# Side-chain chemistry at the interface of a PilT minibinder

A binder that covers a mixed protein surface has to fit its nonpolar groups while compensating its polar groups for the water they lose. The site considered here, on twitching motility protein PilT from Oscillatoriophycideae, posed that problem with leucines and aromatic rings set among amides and charges.

Target sequence: MLAVDTNTFVRLLTQDDEPQYDKSLQIFQKQDIFVPDTVLLETEWVLRFAYNFKPSEICQVFRNLLGLPNVHPTNATLIAQALRWHENSLDFADALHLAQSQSCSVLYTLDAKFAKR

Starting binder, 68 residues: SERERDERERRAEARRERNRKFLEELAELNKEIREARGGDEETTPELIKEFLKLLAEFFRYNKKAAAA

Co-folded model of the target and the binder:
Amino acid sequence: MLAVDTNTFVRLLTQDDEPQYDKSLQIFQKQDIFVPDTVLLETEWVLRFAYNFKPSEICQVFRNLLGLPNVHPTNATLIAQALRWHENSLDFADALHLAQSQSCSVLYTLDAKFAKR
Amino acid sequence: SERERDERERRAEARRERNRKFLEELAELNKEIREARGGDEETTPELIKEFLKLLAEFFRYNKKAAAA
């Protein structure tokens, strides 16, 4: 299983005109790929600011990527919940943080928007 | 101007429609990949390759559209 960093992941996804794209593609199509939560978080930032995607579009991209049999997040159920919240207007970083904190009885926060959950 | 606003709205609508089609095609490939997963090992990597190439086209289209 190979882990990816954000730069490698984003370049593979978006830059098919790069000299090493075909080699990276061959590796990615035949290997099990682990995608850390931090890579998903940073990738969301790129899609939002570089591509002007809306939350629904970003979530659809992530669902399609994580639907591949060789792409493995840390916790698929947790990520799916974070994506549902992101589509419903929660910032993705906040959604991911909230999903990771669900086993706690209380989430301490200074953000009133979070507190309404 | 109202004409300029209307033109921006038409371009945004066209982009949303093309993106909807891209995402539908990606979802169809995901379904094919999942159905092939229990079968031939060489078929699944080729379908994943097709998926990744289509995704790159989707991003290339949206980078060009965002710059316009």

The binder met the target with two helices. Each candidate carried mutations made in the working design, the best design up to that point, and was compared with it. All structures and effects came from computational prediction, and binding was never measured.

## The first helix and the hydrophobic face of the second

The first candidate had serine in place of Leu23, which lay against target Gln60, and asparagine in place of Leu26, which grazed target Asn64. Predicted binding fell sharply, and the mutations were dropped. The binder could not be placed reliably, possibly because small polar groups removed nonpolar surface and weakened the first helix.

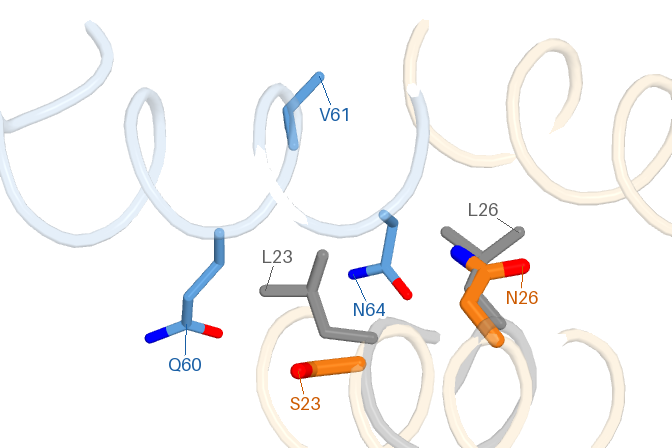
Serine at binder position 23 and asparagine at 26, overlaid on the earlier pose near target Gln60, Val61 and Asn64, with old side chains gray, new ones orange and target residues blue. Dashes in these pictures mark polar contacts in a single prediction; a bond that most other predictions lack is treated as absent in the text.

Next came methionine in place of Phe58, a second-helix residue resting on target Phe53 and Val61. The modelled interaction got stronger, and this became the working design. Methionine kept both partners, while binder Asn19 gained a hydrogen bond to target Glu57, and binder Leu23 and Leu55 reached target Val61 and Leu13, respectively. A flexible chain may have let the helices settle better than the ring had.

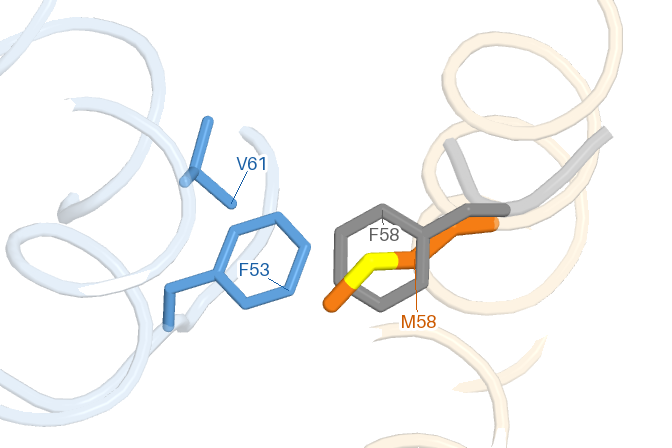
Methionine in place of binder Phe58, with target Phe53 and Val61.

Isoleucine was tried in place of Leu52, which contacted target Leu12, Leu25 and Phe28. Predicted binding was essentially unchanged, so leucine stayed. The isomer touched the same residues, suggesting that this patch accepted either branching pattern.

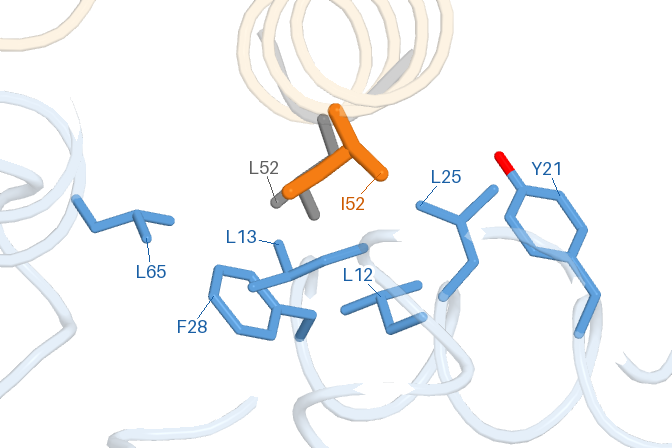
Isoleucine in place of binder Leu52, with target Leu12, Leu25 and Phe28.

## The connecting loop and the aromatic patch

One candidate combined lysine in place of Arg37, a loop residue on target Pro69, with histidine in place of Asn62, which touched target Phe53. The pair was predicted to diminish binding and was discarded. Lysine stayed on Pro69, and histidine added packing and a hydrogen bond to the backbone at target Tyr51. These contacts did not explain the loss.

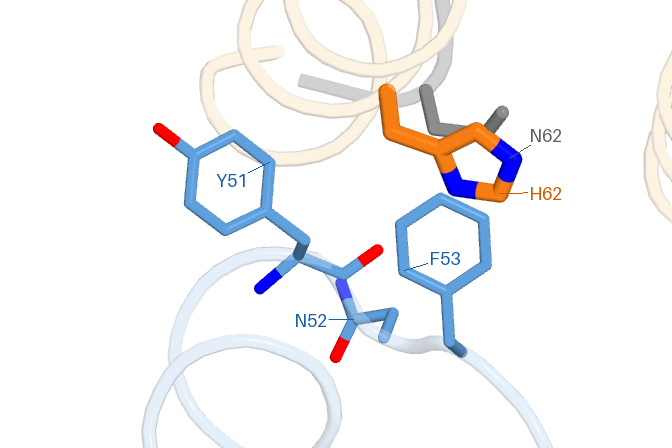
Histidine in place of binder Asn62, with target Tyr51, Asn52 and Phe53.

Tyrosine was introduced in place of both Phe59 and Lys63. The phenylalanine had sat among target Leu13, Thr14, Leu47, Tyr51, Phe53 and Val61, and the lysine against Tyr51. The modelled interaction became much weaker, and neither was kept. No dependable pose emerged; a buried hydroxyl at 59 or a ring at 63 might have crowded the patch.

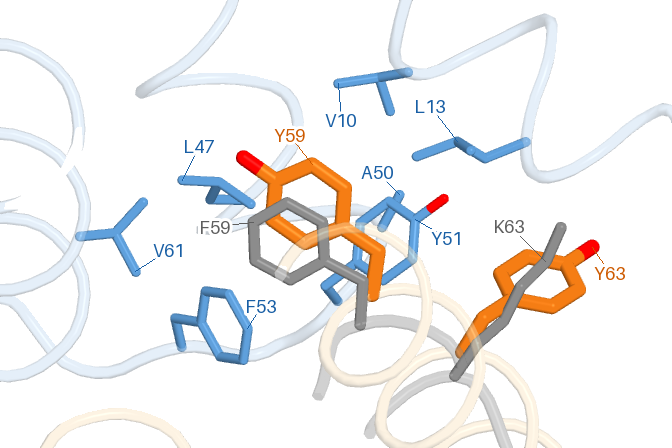
Tyrosines in place of binder Phe59 and Lys63, with target Leu13, Leu47, Tyr51 and Phe53.

Lysine in place of Arg37, on target Pro69, was then paired with isoleucine in place of Leu52, on target Leu12, Leu25 and Phe28. The prediction hardly moved, and the working design stood. Both conservative replacements retained their predecessors' partners.

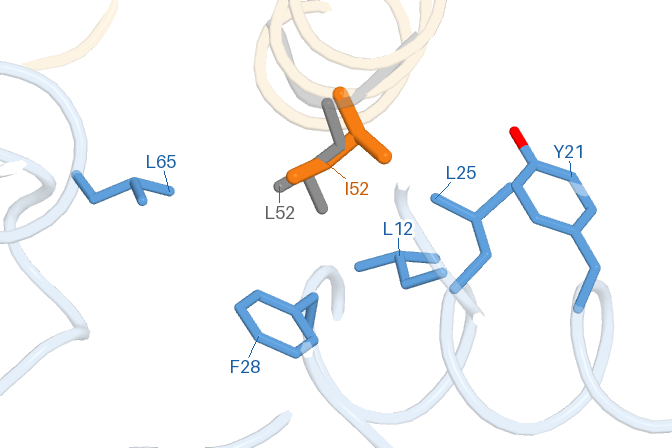
Isoleucine in place of binder Leu52, among target Leu12, Tyr21, Leu25 and Phe28.

Lysine in place of Arg37, beside target Pro69, was also tested alone. It left modelled binding about level and was not adopted. This time lysine made no persistent contact, so the loop's packing appeared dispensable. By inference, histidine at 62 had been the likelier cause of the earlier loss.

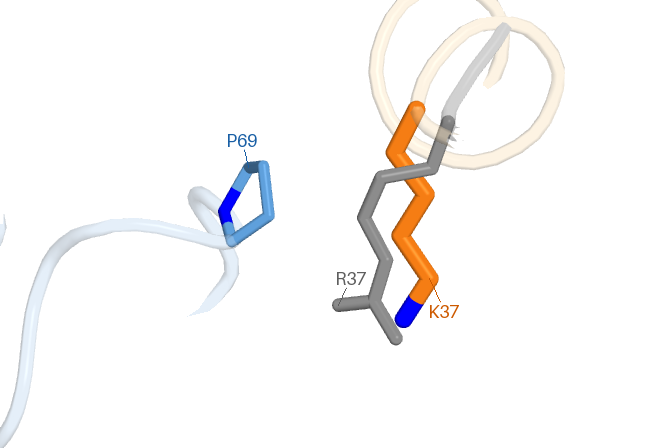
Lysine in place of binder Arg37, with target Pro69.

## Packing along the two helices

Leucine was put in place of both Arg34, which brushed target Gly67, and Ile48, which lay on target Gln29. With no appreciable change in predicted binding, the candidate was set aside. Leu34 reached target Pro69 and Leu48 added target Phe28 and Leu68, but binder Lys49 left target Gln29 and binder Leu52 left target Leu25. Gains and losses may have cancelled.

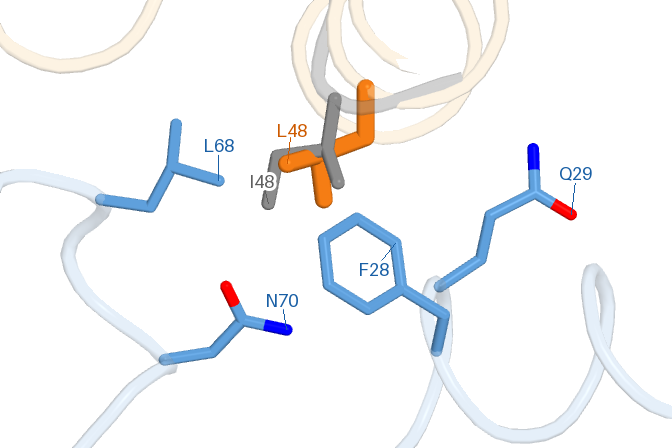
Leucine in place of binder Ile48, with target Phe28, Gln29 and Leu68.

Another candidate had serine in place of Leu52, on target Leu12, Leu25 and Phe28, and asparagine in place of Met58, on target Phe53 and Val61. A steep drop in predicted binding ruled it out. The binding mode became uncertain, probably because short polar side chains covered these hydrophobic patches poorly.

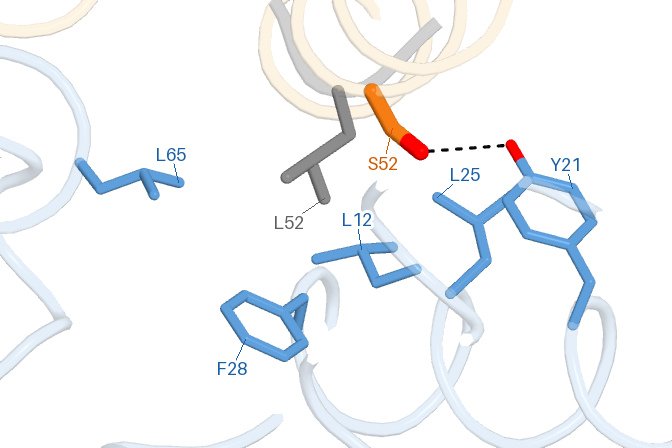
Serine in place of binder Leu52, with target Leu12, Leu25 and Phe28.

Glutamate in place of Ala12, which had no lasting target contact, accompanied alanine in place of Phe59, the ring surrounded by target Leu13, Thr14, Leu47, Tyr51, Phe53 and Val61. Together they were predicted to boost binding and entered the working design. Alanine retained target Thr14, Tyr51 and Phe53. Glu12 lightly touched target Lys54, and binder Arg15 formed a salt bridge with target Glu57. Relief of crowding or better charge complementarity could have been responsible; the mutations were not separated.

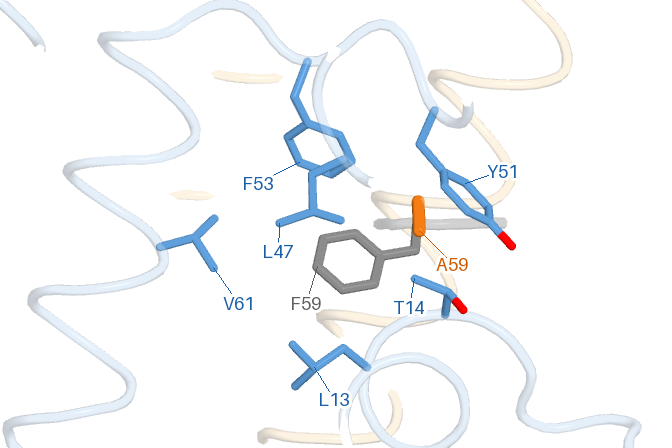
Alanine in place of binder Phe59, with target Thr14, Tyr51 and Phe53.

The first helix then received proline in place of Asn30, which hydrogen-bonded to the backbone of target Asn64, and lysine in place of Ile33, which covered target Leu68 and Pro69. The modelled interaction weakened greatly, and both were rejected. Neither new residue held a target contact. Proline, lacking an amide hydrogen, may have distorted the helix, while lysine put charge where a nonpolar group had been.

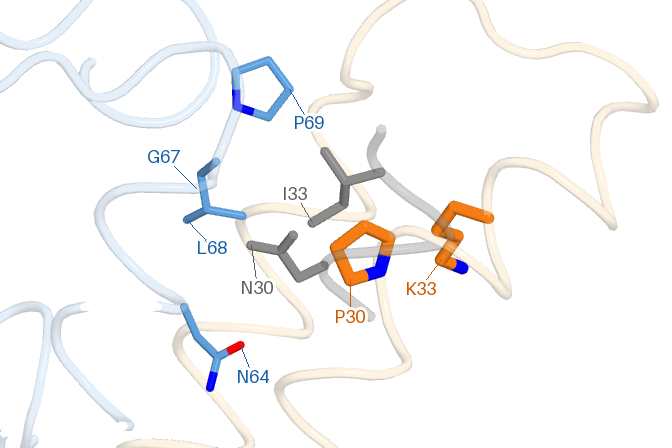
Proline in place of binder Asn30 and lysine in place of Ile33, with target Asn64, Gly67, Leu68 and Pro69.

Valine in place of Arg37, on target Pro69, came with threonine in place of Ala59, on target Thr14, Tyr51 and Phe53. Predicted binding stayed much the same, as did the working design. Valine kept Pro69, and threonine hydrogen-bonded to the backbone of target Leu13 but lost Tyr51. Position 59 apparently tolerated a small hydroxyl group with a partner.

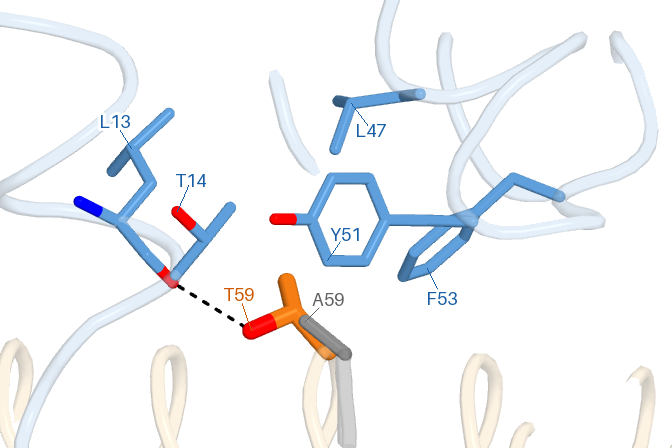
Threonine in place of binder Ala59, with target Leu13, Thr14 and Phe53.

## The polar rim and its neighbouring side chains

Glutamate was tested in place of Arg15, which touched target Lys54 and paired with target Glu57, alongside methionine in place of Leu52, on target Leu25 and Phe28. The model predicted far weaker binding, and the candidate was abandoned. Methionine kept its partners and added target Leu12, whereas Glu15 disengaged. Reversing the charge near Glu57 was the more plausible cause, though it was not tested alone.

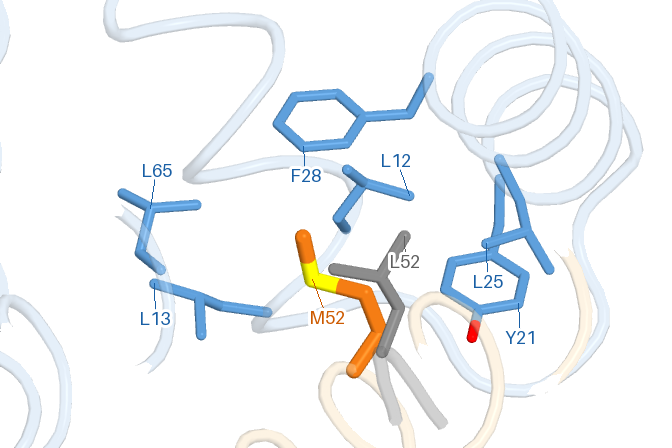
Methionine in place of binder Leu52, with target Leu12, Leu25 and Phe28.

Tyrosines went in place of Leu23, on target Glu57, Gln60 and Val61, and Ile48, on target Phe28 and Gln29. They were predicted to diminish binding severely and were not retained. Tyr48 added target Leu68 and a hydrogen bond to target Asn70, but Tyr23 held only Gln60, and binder Pro45 lost its backbone hydrogen bond to target Gln29. The larger rings may have displaced the helices.

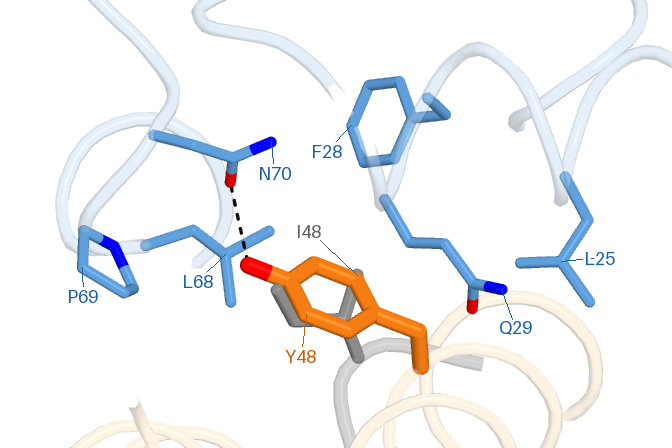
Tyrosine in place of binder Ile48, with target Phe28, Gln29, Leu68 and Asn70.

Methionine in place of Asn30, hydrogen-bonded to the backbone of target Asn64, was combined with glutamate in place of Pro45, which met target Gln29 and Lys30. The modelled interaction strengthened, making this the working design. Methionine spread over target Asn64, Gly67 and Leu68, and glutamate kept the backbone hydrogen bond to Gln29 while forming a salt bridge with Lys30. Binder Arg34 also bonded to the backbone of target Gly67, and binder Lys53 paired with target Asp16. Added nonpolar coverage and charge pairing may both have contributed.

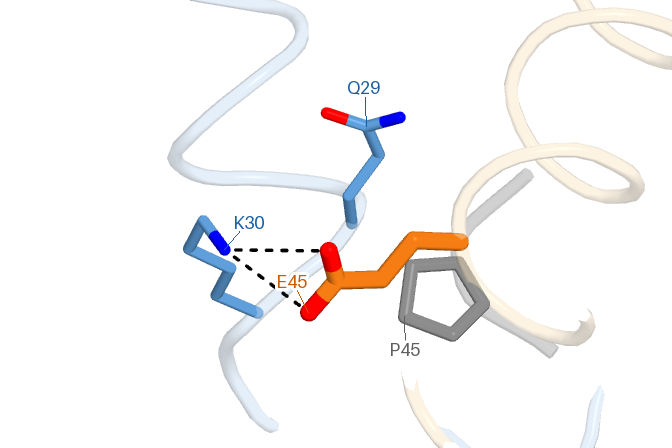
Glutamate in place of binder Pro45, with target Gln29 and Lys30.

Isoleucine in place of Leu52, now on target Leu12 and Phe28, returned with glutamine in place of Ala68, a terminal residue clear of the target. The predicted effect was negligible, and neither was carried forward. Gln68 remained unengaged. Isoleucine reached target Leu25, but binder Lys53 lost its salt bridge to target Asp16, perhaps offsetting that gain.

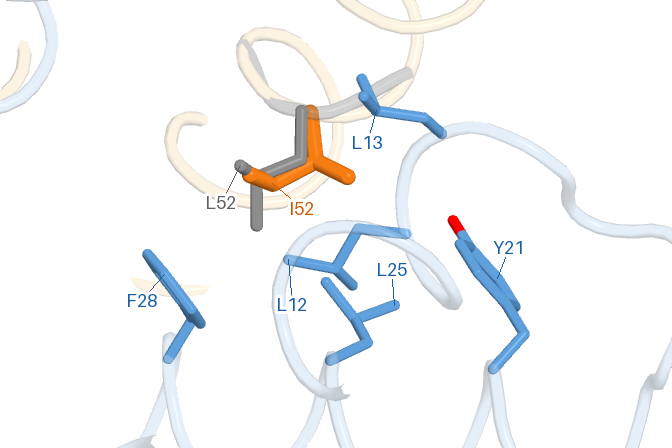
Isoleucine in place of binder Leu52, with target Leu12, Leu13, Leu25 and Phe28.

Alanine in place of Lys49, on target Leu25, was paired with glutamate in place of Lys53, which touched target Tyr21 and formed a salt bridge with target Asp16. Modelled binding got weaker, so both lysines stayed. Alanine still met Leu25, but glutamate only skimmed target Gln15 and Tyr21, and binder Arg60 also lost its bridge to Asp16. Repulsion between the acids was a likely contributor.

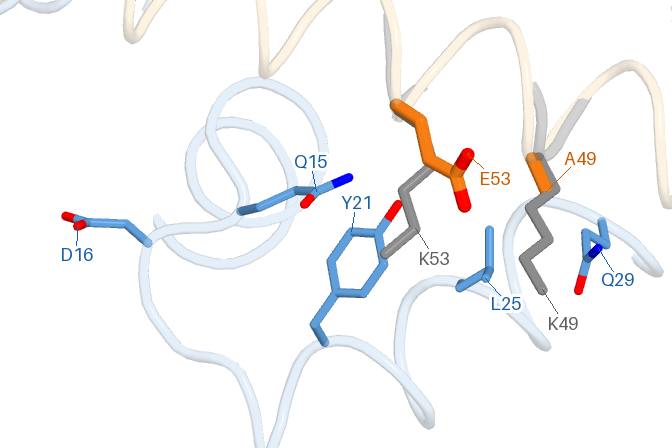
Glutamate in place of binder Lys53 and alanine in place of Lys49, with target Gln15, Asp16, Tyr21 and Leu25.

Alanine in place of Lys49, against target Leu25, also appeared with lysine in place of Glu24, which had no regular target partner. Predicted binding declined substantially, and the pair was rejected. Alanine kept Leu25 and Lys24 stayed unengaged, but binder Leu23, Ile33 and Arg34 lost contacts with target Val61, Leu68 and Gly67, respectively. The first helix may have shifted, for reasons the contacts left unclear.

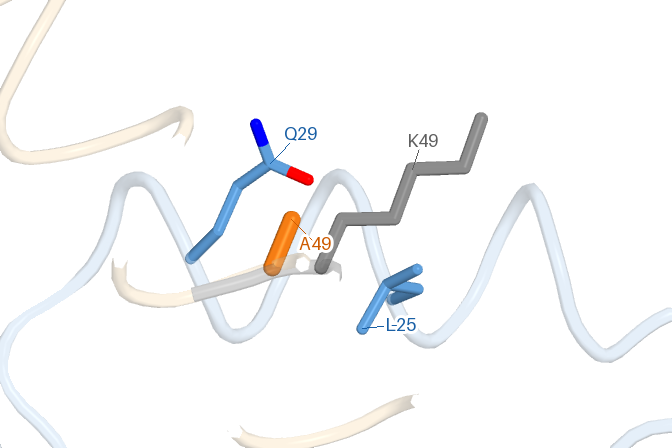
Alanine in place of binder Lys49, with target Leu25 and Gln29.

A further candidate carried lysine in place of Arg34, hydrogen-bonded to the backbone of target Gly67, and tyrosine in place of Lys63, on target Tyr51. The modelled interaction was much weaker, and the working design was kept. Tyrosine still met Tyr51, but lysine lost the hydrogen bond, and binder Leu23 and Ile33 lost packing. Leucine at 34 had been tolerated in an earlier design, whereas both candidates with Tyr63 fared poorly, casting suspicion on the ring without isolating it.

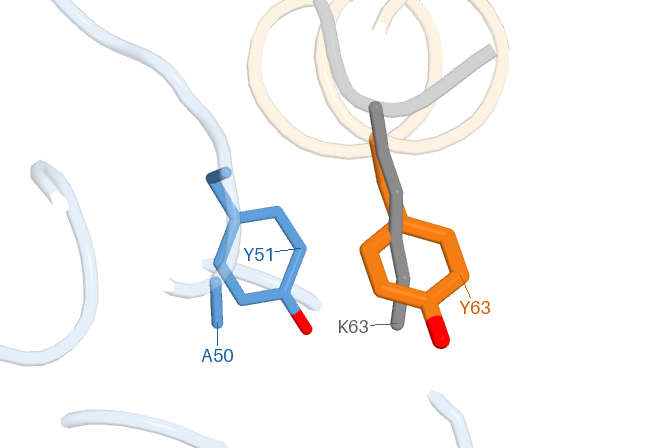
Tyrosine in place of binder Lys63, with target Ala50 and Tyr51.

## The interface as a whole

The best design carried Glu12, Met30, Glu45, Met58 and Ala59. It had a confidently modelled interface and was predicted to bind far more strongly than the starting binder.

Final sequence: SERERDERERREEARRERNRKFLEELAELMKEIREARGGDEETTEELIKEFLKLLAEMARYNKKAAAA

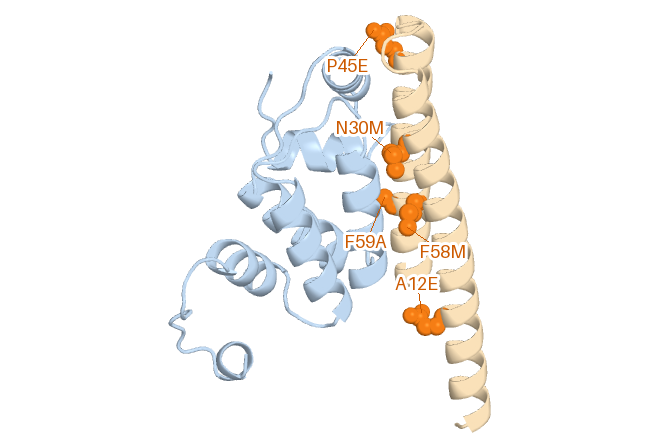
The final complex, with the target pale blue, the binder pale orange and side chains differing from the start as orange spheres.

The predictions favored moderately sized nonpolar side chains at the center: leucine or isoleucine at binder position 52 against target Leu12 and Phe28, and methionine at 58 against target Phe53. Alanine or threonine sufficed at 59. Binder Leu23, Met30, Ile33, Ile48, Phe51 and Leu55 completed the packing, although Phe51 and Leu55 were never varied. Position 37 was permissive.

At the rim, they favored an acid at binder position 45 facing target Lys30, and bases at 53 and 60 facing target Asp16. Binder Asn19 and Arg34 supplied hydrogen bonds. Arginine at 15 appeared preferable to glutamate, although it finished near the like charge of target Lys54.

The predictions disfavored candidates with small polar residues at the binder's hydrophobic positions, proline within the first helix, acids at 15 or 53, histidine at 62, or added tyrosines. Each of these came with a second mutation, so individual blame remained an inference.